The starting design is an antibody Fv modelled against a GIY-YIG domain-containing protein. Its loops sit across a strand of the target and reach the helix and loops on either side.

Target sequence: MEEKKETIQKNYTYILKCSDGTLYTGWTNDLTKRLKAHNDGRGARYTKTRRPVALAYYESFCSKEEAMRREYEIKHLTRKEKEKLIQNQKENPA

Starting design: VH: EVQLVQSGAEVKKPGSSVKVSCKASGGFFAFHLISWVRQAPGQGLEWMGGIQPISGGTNYAQKFQGRVTITADESTSTAYMELSSLRSEDTAVYYCAREPIFKTGSSDNDYSWGQGTLVTVSS VL: NFMLTQPHSVSESPGKTVTISCTRSSGNIGDNDVYWYQQRPGSAPTTVIYRNSYRPSGVPDRFSGSIDSSSNSASLTISGLKTEDEADYYCQSDGSVPFTTVFGGGTKLTVL

The two are predicted to dock like this:
């Protein structure tokens, strides 16, 4: 348990706002590296043509399975529901 | 609370470049949106460009495209704005400003401004 | 991106109410959060309204912000005007494209 946060791999589900105003949902175990890859054109086919992309929302998890499950859930939300998640985090970050 | 501290005033010759720094203390630097805004004497606020450090993404006002470069160094929590090919019209106070993408546990409305950096361009 | 248009100047007597408008040229005023900044001479701007209508801690409740979709505008209203309210006021909105920001041209408030 000692130094646990140095040895625990965090996993993330995130939403990006793209240059065309659309939203992209993904997961990663390294948020900084993944976001830089998106803006370098090495992230995803969808975001490559819609750069720059901005981080708009994220959640962290101890396991990748949780992050992947949450990604699936968020991908299937409506645009308005995703916007609620984004607005709620701006007001009440977790 | 988050504070933005900018580098000191500079006097520059036409044709040269200036690089202004903006160091953030407190909070999550990577999750901020950092904007650079200038104000010429007697004029309004003019947005130059912005960066989101965690994503590495930037955007620039068309007027400055090709002359301005905005960068960020997460290890020092510092953003930079470099303006090249300076002209006398570039004499202004240059501000950095930030908006947190997410509230931290310490502040919920933390849109803050640096103190400003006077750049004077004269022969 | 869109433009934000403010009156160049407004004036009003102490104790009265003034409203400064901020009209958006395209898209809808409600699509992006609006901020209001006060700038006294020689000083950096300070926030008086964030996210359309909220006041930061320390800003008097005589400052209020609103948006109006029918006129596609935001407004800063200052009631009970005091001489210390004499300043330049700017509206600002997040741009429709990531990492962009749009500022209004500023309004000089004179308290006579």

Every structure and outcome here is computed, and none rests on a binding measurement. Binder residues carry H: for the heavy chain or L: for the light chain, while target residues have no prefix. Numbering runs sequentially along each chain and follows no antibody scheme.

At the centre, H:Phe31 and H:Phe102 lie against the strand around Leu55 and Tyr58, and H:Gln52 hydrogen bonds to its backbone. H:Ile54 and H:Ser55 meet the helix spanning Leu31 to Asn39. L:Pro98 and L:Phe99 cover the surface around Ala54, while H:Lys103, L:Asp33 and L:Arg51 reach the target's C-terminal tail.

## Design 1: H:Gln52Glu

H:Gln52, in CDR-H2, rests against Leu55 and hydrogen bonds to its backbone. Variant H:Gln52Glu is predicted to behave as a poorer binder than the starting design and is set aside.

The variant has no reliable pose, so its contacts are unknown. Glutamate keeps the shape of glutamine but adds a negative charge, which may be hard to accommodate in this particular sequence.

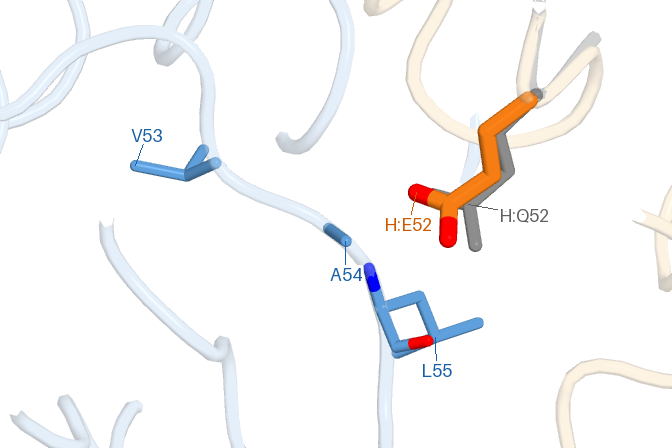
H:Gln52Glu is overlaid on the earlier pose, with the old side chain gray, the new one orange and the target's Val53, Ala54 and Leu55 blue. In every panel, a dashed line is a polar contact in that particular model; the text follows the consensus of the predictions, so the two can differ.

## Design 2: H:Ser55Leu and H:Thr58Met

In CDR-H2, H:Ser55 hydrogen bonds to Asn39 through both backbone and side chain, while H:Thr58 only grazes Pro52. The variant with H:Ser55Leu and H:Thr58Met shows reduced predicted binding and is dropped.

Its placement on the target is uncertain. Losing the serine hydroxyl is a plausible cause, but both mutations add bulk and their effects cannot be separated.

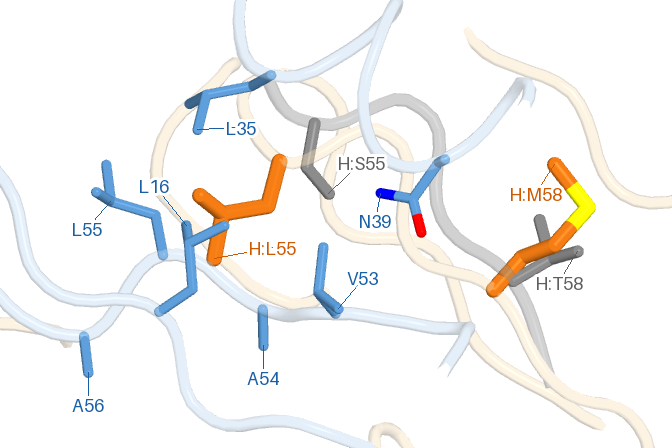
H:Ser55Leu and H:Thr58Met are overlaid on the earlier pose near Leu35, Asn39 and Val53 to Ala56.

## Design 3: H:Ile54Trp

H:Ile54, in CDR-H2, nestles among Leu31, Thr32 and Leu35 of the helix and Leu55 of the strand. The binder is altered by H:Ile54Trp. Its predicted grip is thereby loosened, and the starting design stands.

No dependable pose emerges. The largely hydrophobic space between helix and strand probably fits isoleucine better than a broad, rigid indole ring.

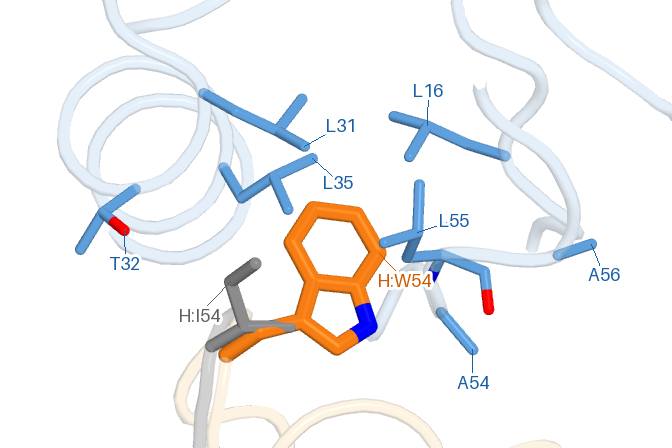
H:Ile54Trp is overlaid on the earlier pose among Leu31, Thr32, Leu35 and Leu55.

## Design 4: H:Ala30Lys

H:Ala30, in CDR-H1, has no lasting contact with the target. Engineered into the starting design, H:Ala30Lys tightens predicted binding, making this the best design so far.

The lysine only brushes Thr32, but a salt bridge appears elsewhere, between H:Glu74 and Lys36. The benefit may therefore be indirect, arising from how the heavy chain settles against the helix.

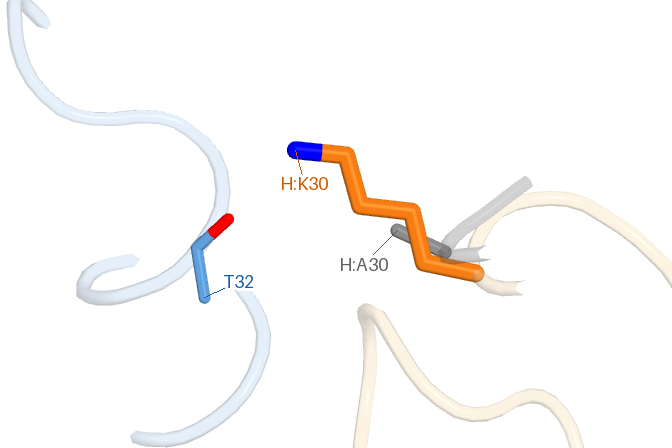
H:Ala30Lys is shown beside Thr32.

## Design 5: H:Gln52Glu

The glutamate mutation returns, now in a binder carrying H:Lys30, where H:Gln52 still touches Leu55 and bonds to its backbone. With H:Gln52Glu applied, binding is predicted to be greatly reduced, so glutamine stays.

Again the pose is unresolved. Moving a charge out of water and into an interface has a cost, which this binder apparently does not repay either.

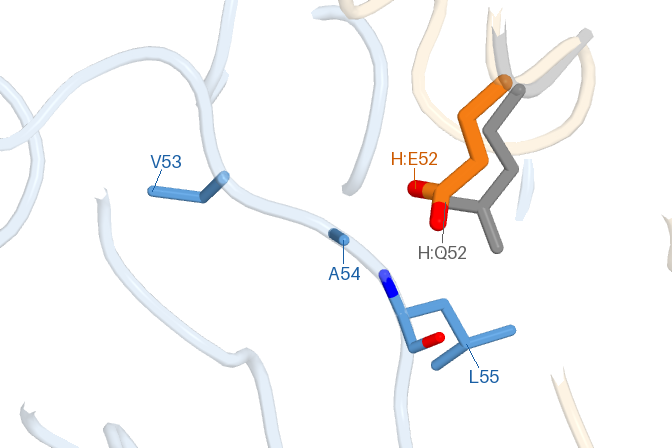
H:Gln52Glu is overlaid on the earlier pose beside Val53, Ala54 and Leu55.

## Design 6: H:Gln52Asn

The same glutamine, bonded to the Leu55 backbone, becomes asparagine. The H:Gln52Asn mutant is expected to bind far less avidly than the best design so far and is discarded.

There is no trustworthy pose to inspect. Asparagine keeps the amide but is one methylene shorter, which suggests that reaching the strand takes the full length of the side chain.

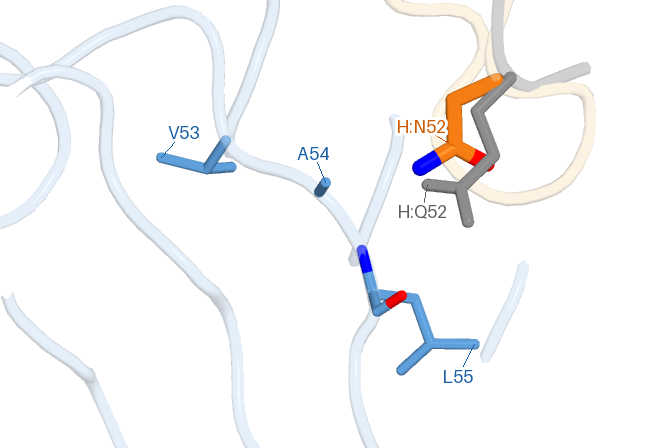
H:Gln52Asn is overlaid on the earlier pose next to Val53, Ala54 and Leu55.

## Design 7: H:Phe28Ser

H:Phe28, in CDR-H1, does not consistently touch the target. Variant H:Phe28Ser is predicted to behave as a much improved binder, and the mutation is carried forward with H:Ala30Lys.

Serine makes no regular contact either. Elsewhere, H:Gln52 gains packing against Ala54 and H:Lys103 leaves Pro93, small changes that hardly explain so large a gain. Replacing an unused aromatic ring with a small polar group may let the loops settle more favorably.

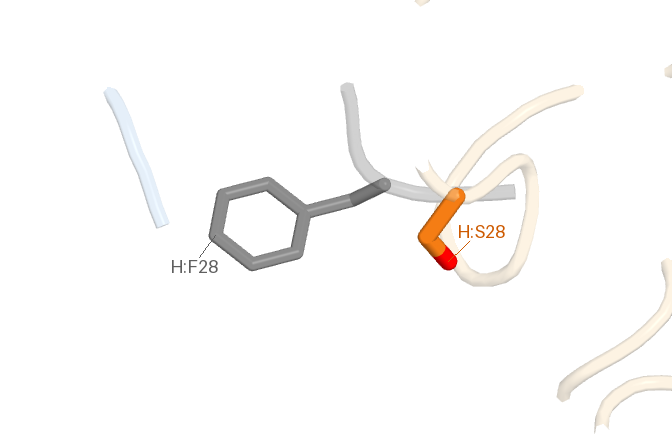
H:Phe28Ser is shown with the old binder overlaid on the new pose and no target residue close enough to draw.

## Design 8: L:Arg51Thr

In the best design so far, L:Arg51 of CDR-L2 forms a salt bridge with Glu91. The L:Arg51Thr variant shows weaker computed binding, and arginine is retained.

Threonine finds no stable partner on the target. Being short and neutral, it probably lacks both the reach and the charge to engage the acidic Glu91.

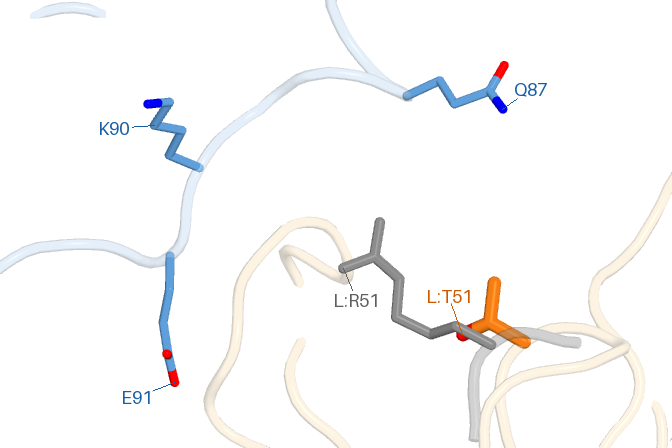
L:Arg51Thr is shown with Gln87, Lys90 and Glu91.

## Design 9: H:Lys30Leu

H:Lys30 makes only glancing contact with Thr32. The binder is altered by H:Lys30Leu. Its modelled grip stays about as it was, and lysine remains in place.

Leucine skims Thr32 in the same way. Since a neutral side chain serves about equally well, positive charge is unlikely to explain the earlier gain over alanine. Size may matter more.

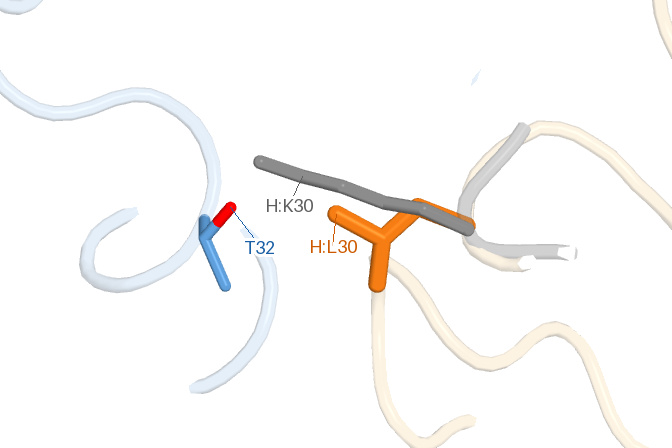
H:Lys30Leu is shown beside Thr32.

## Design 10: L:Pro98Gly

L:Pro98, in CDR-L3, presses against Cys18, Ser19 and Ala54. Engineered into the best design so far, L:Pro98Gly loosens predicted binding and is not kept.

Glycine forms a backbone-to-backbone hydrogen bond with Ser19. L:Val97 now meets Asp20, and L:Phe99 reaches Lys17 and Cys18. These additions apparently fail to make up for the proline ring, which offers a nonpolar surface and stiffens the loop. A more flexible loop generally costs more to hold still on binding.

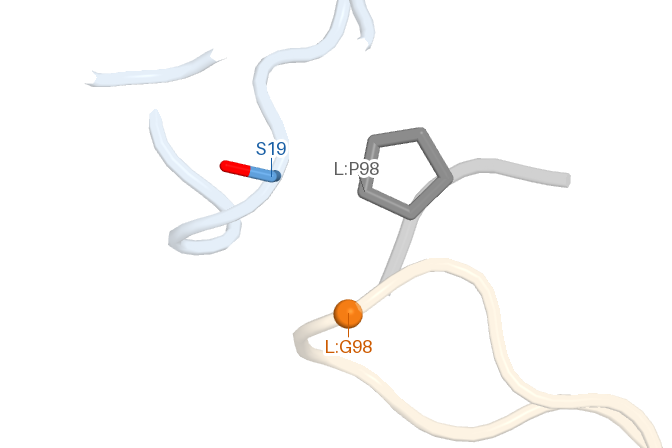
L:Pro98Gly is shown near Ser19, with the old binder overlaid on the new pose.

## Design 11: L:Asn32Arg

L:Asn32, in CDR-L1, has no regular partner on the target. With L:Asn32Arg applied, binding is expected to fall sharply, so asparagine stays.

The arginine brings its positive charge close to Lys17. Repulsion between them probably outweighs a hydrogen bond gained elsewhere, between the backbone of H:Pro53 and Lys36. Even a position without contacts can put a longer side chain within range of a target charge.

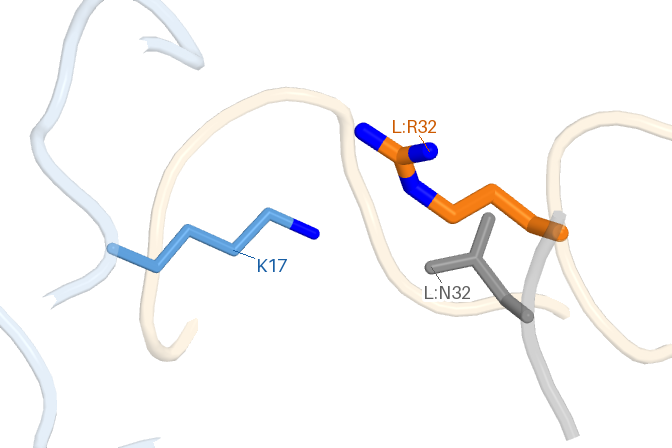
L:Asn32Arg is shown beside Lys17.

## Design 12: H:Lys103Gln and L:Asp33Phe

H:Lys103, in CDR-H3, lies against Glu91 and shares a backbone hydrogen bond with Lys90. L:Asp33, in CDR-L1, has no persistent contact at this stage. The mutant with H:Lys103Gln and L:Asp33Phe is predicted to bind far less avidly than the best design so far, and neither mutation is kept.

The glutamine touches and hydrogen bonds to Tyr58, and the phenylalanine meets Gln87, but the binder shifts. H:Ile54 loses Leu55, H:Ser55 loses a hydrogen bond to Asn39, and H:Phe102 loses Gln89. The new contacts seem a poor exchange for the old ones, though neither mutation can be blamed alone.

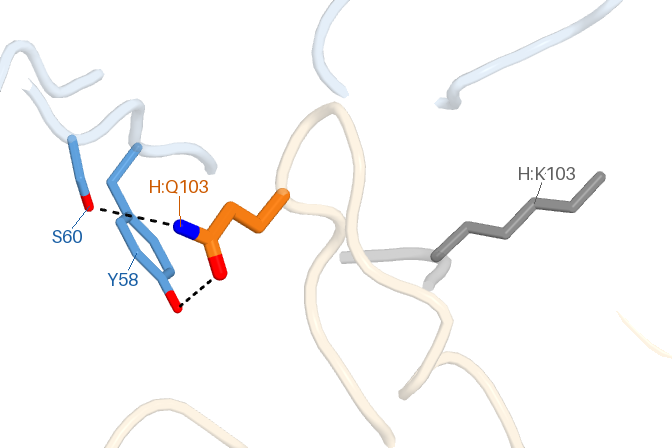
H:Lys103Gln is shown near Tyr58 and Ser60, with the old binder overlaid on the new pose.

## Design 13: L:Phe99Asn

L:Phe99, in CDR-L3, covers Pro52, Val53 and Ala54. Variant L:Phe99Asn is modelled as a severely compromised binder and is dropped.

Asparagine scarcely reaches Ala54, although L:Pro98 picks up a contact with Lys17. This nonpolar stretch of the target probably needs a broad hydrophobic face, which a small amide cannot provide.

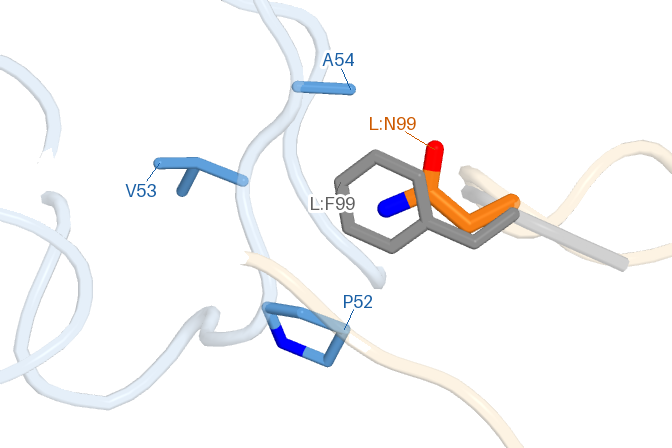
L:Phe99Asn is shown with Pro52, Val53 and Ala54.

## Design 14: H:Gln52Glu and L:Tyr54His

H:Gln52 now rests on Ala54 and Leu55 and bonds to the Leu55 backbone. L:Tyr54, in CDR-L2, makes no sustained contact. The variant with H:Gln52Glu and L:Tyr54His shows improved predicted binding, and both mutations join the best design so far.

Glutamate keeps a hydrogen bond to the Leu55 backbone, histidine has no steady partner, and H:Lys103 regains Pro93. These contacts do not explain why glutamate fares differently than in designs 1 and 5. Both H:Ser28 and L:His54 are new since then, so its effect may depend on the surrounding sequence, or the histidine may offset a continuing cost.

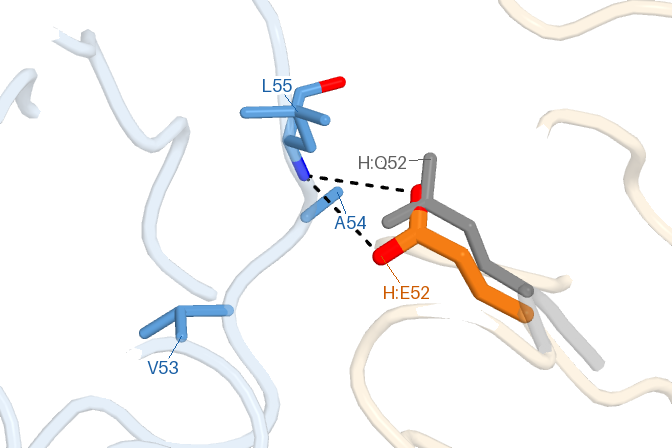
H:Gln52Glu is shown with Val53, Ala54 and Leu55.

## Design 15: L:Asp94Lys

L:Asp94, in CDR-L3, makes no consistent contact with the target. The binder is altered by L:Asp94Lys. Its computed grip is thereby tightened, and the mutation is carried forward.

Lysine has no lasting contact either, but the interface rearranges. H:Ile101 settles onto Leu55, and H:Thr104 hydrogen bonds to the Gln89 backbone. Meanwhile H:Phe102 leaves Tyr57, H:Lys103 leaves Pro93, and L:Asp33 loses a salt bridge to Lys90 that comes and goes across these designs. The charge reversal may act indirectly, by changing how CDR-H3 sits.

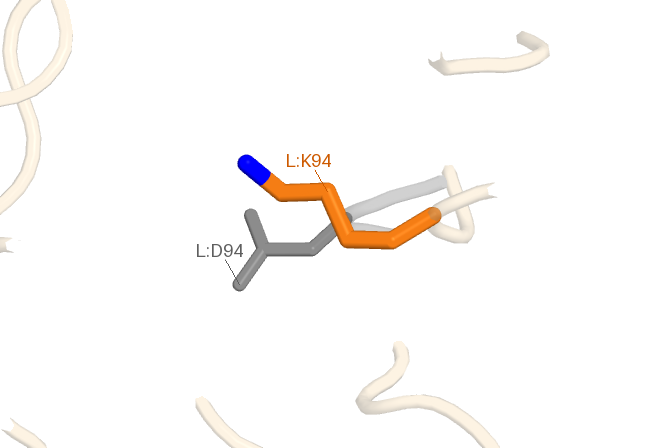
L:Asp94Lys is shown with no target residue close enough to draw.

## Design 16: H:Gly105Lys

H:Gly105, in CDR-H3, lightly touches Glu91. Engineered into the best design so far, H:Gly105Lys leaves predicted binding about the same and is not adopted.

The lysine forms no stable contact, and H:Thr104 loses its bond to the Gln89 backbone. A nearby opposite charge does not guarantee a salt bridge, perhaps because water serves both side chains just as well.

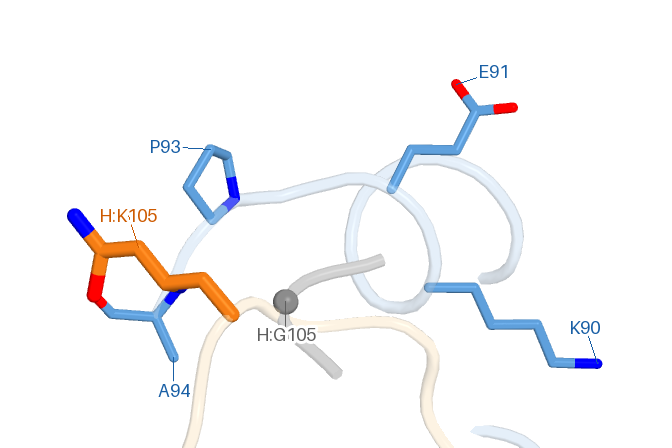
H:Gly105Lys is shown with Lys90, Glu91, Pro93 and Ala94.

## The final design and what the target wants

Design 15 is the overall best and is predicted to bind far better than the starting design, with a well-defined modelled interface. It carries H:Phe28Ser, H:Ala30Lys, H:Gln52Glu, L:Tyr54His and L:Asp94Lys.

Final design: VH: EVQLVQSGAEVKKPGSSVKVSCKASGGSFKFHLISWVRQAPGQGLEWMGGIEPISGGTNYAQKFQGRVTITADESTSTAYMELSSLRSEDTAVYYCAREPIFKTGSSDNDYSWGQGTLVTVSS VL: NFMLTQPHSVSESPGKTVTISCTRSSGNIGDNDVYWYQQRPGSAPTTVIYRNSHRPSGVPDRFSGSIDSSSNSASLTISGLKTEDEADYYCQSKGSVPFTTVFGGGTKLTVL

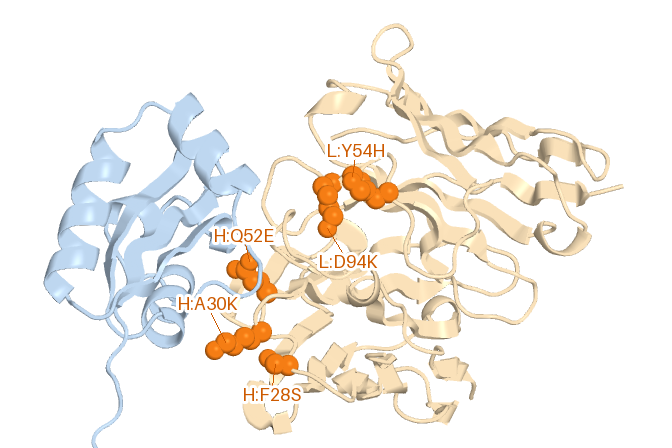
The whole final complex is shown with the target pale blue, the binder pale orange and the side chains that differ from the start as orange spheres.

The predictions favor a binder that covers Pro52 to Tyr58 with hydrophobic side chains. H:Phe31, H:Ile101 and H:Phe102 gather around Leu55, while the rigid L:Pro98 and aromatic L:Phe99 cover Pro52 and Ala54. The space between strand and helix suits a medium-sized aliphatic residue such as H:Ile54.

Polar contacts complete the fit. Position H:52 reaches the Leu55 backbone with glutamine or glutamate, though glutamate is favored only in designs that also carry H:Ser28 and L:His54. The small hydroxyl residues H:Ser55 and H:Thr104 bond to Asn39 and the Gln89 backbone, and arginine is preferred to threonine at L:51. Outside the main contacts, the predictions favor serine at H:28, lysine or leucine at H:30 and lysine at L:94.

They argue against shortening H:52, placing a bulky ring at H:54, trading the CDR-L3 rings for flexible or polar residues, and bringing positive charge near Lys17. New contacts appear to be worth little if they pull the binder away from Leu55 and Asn39.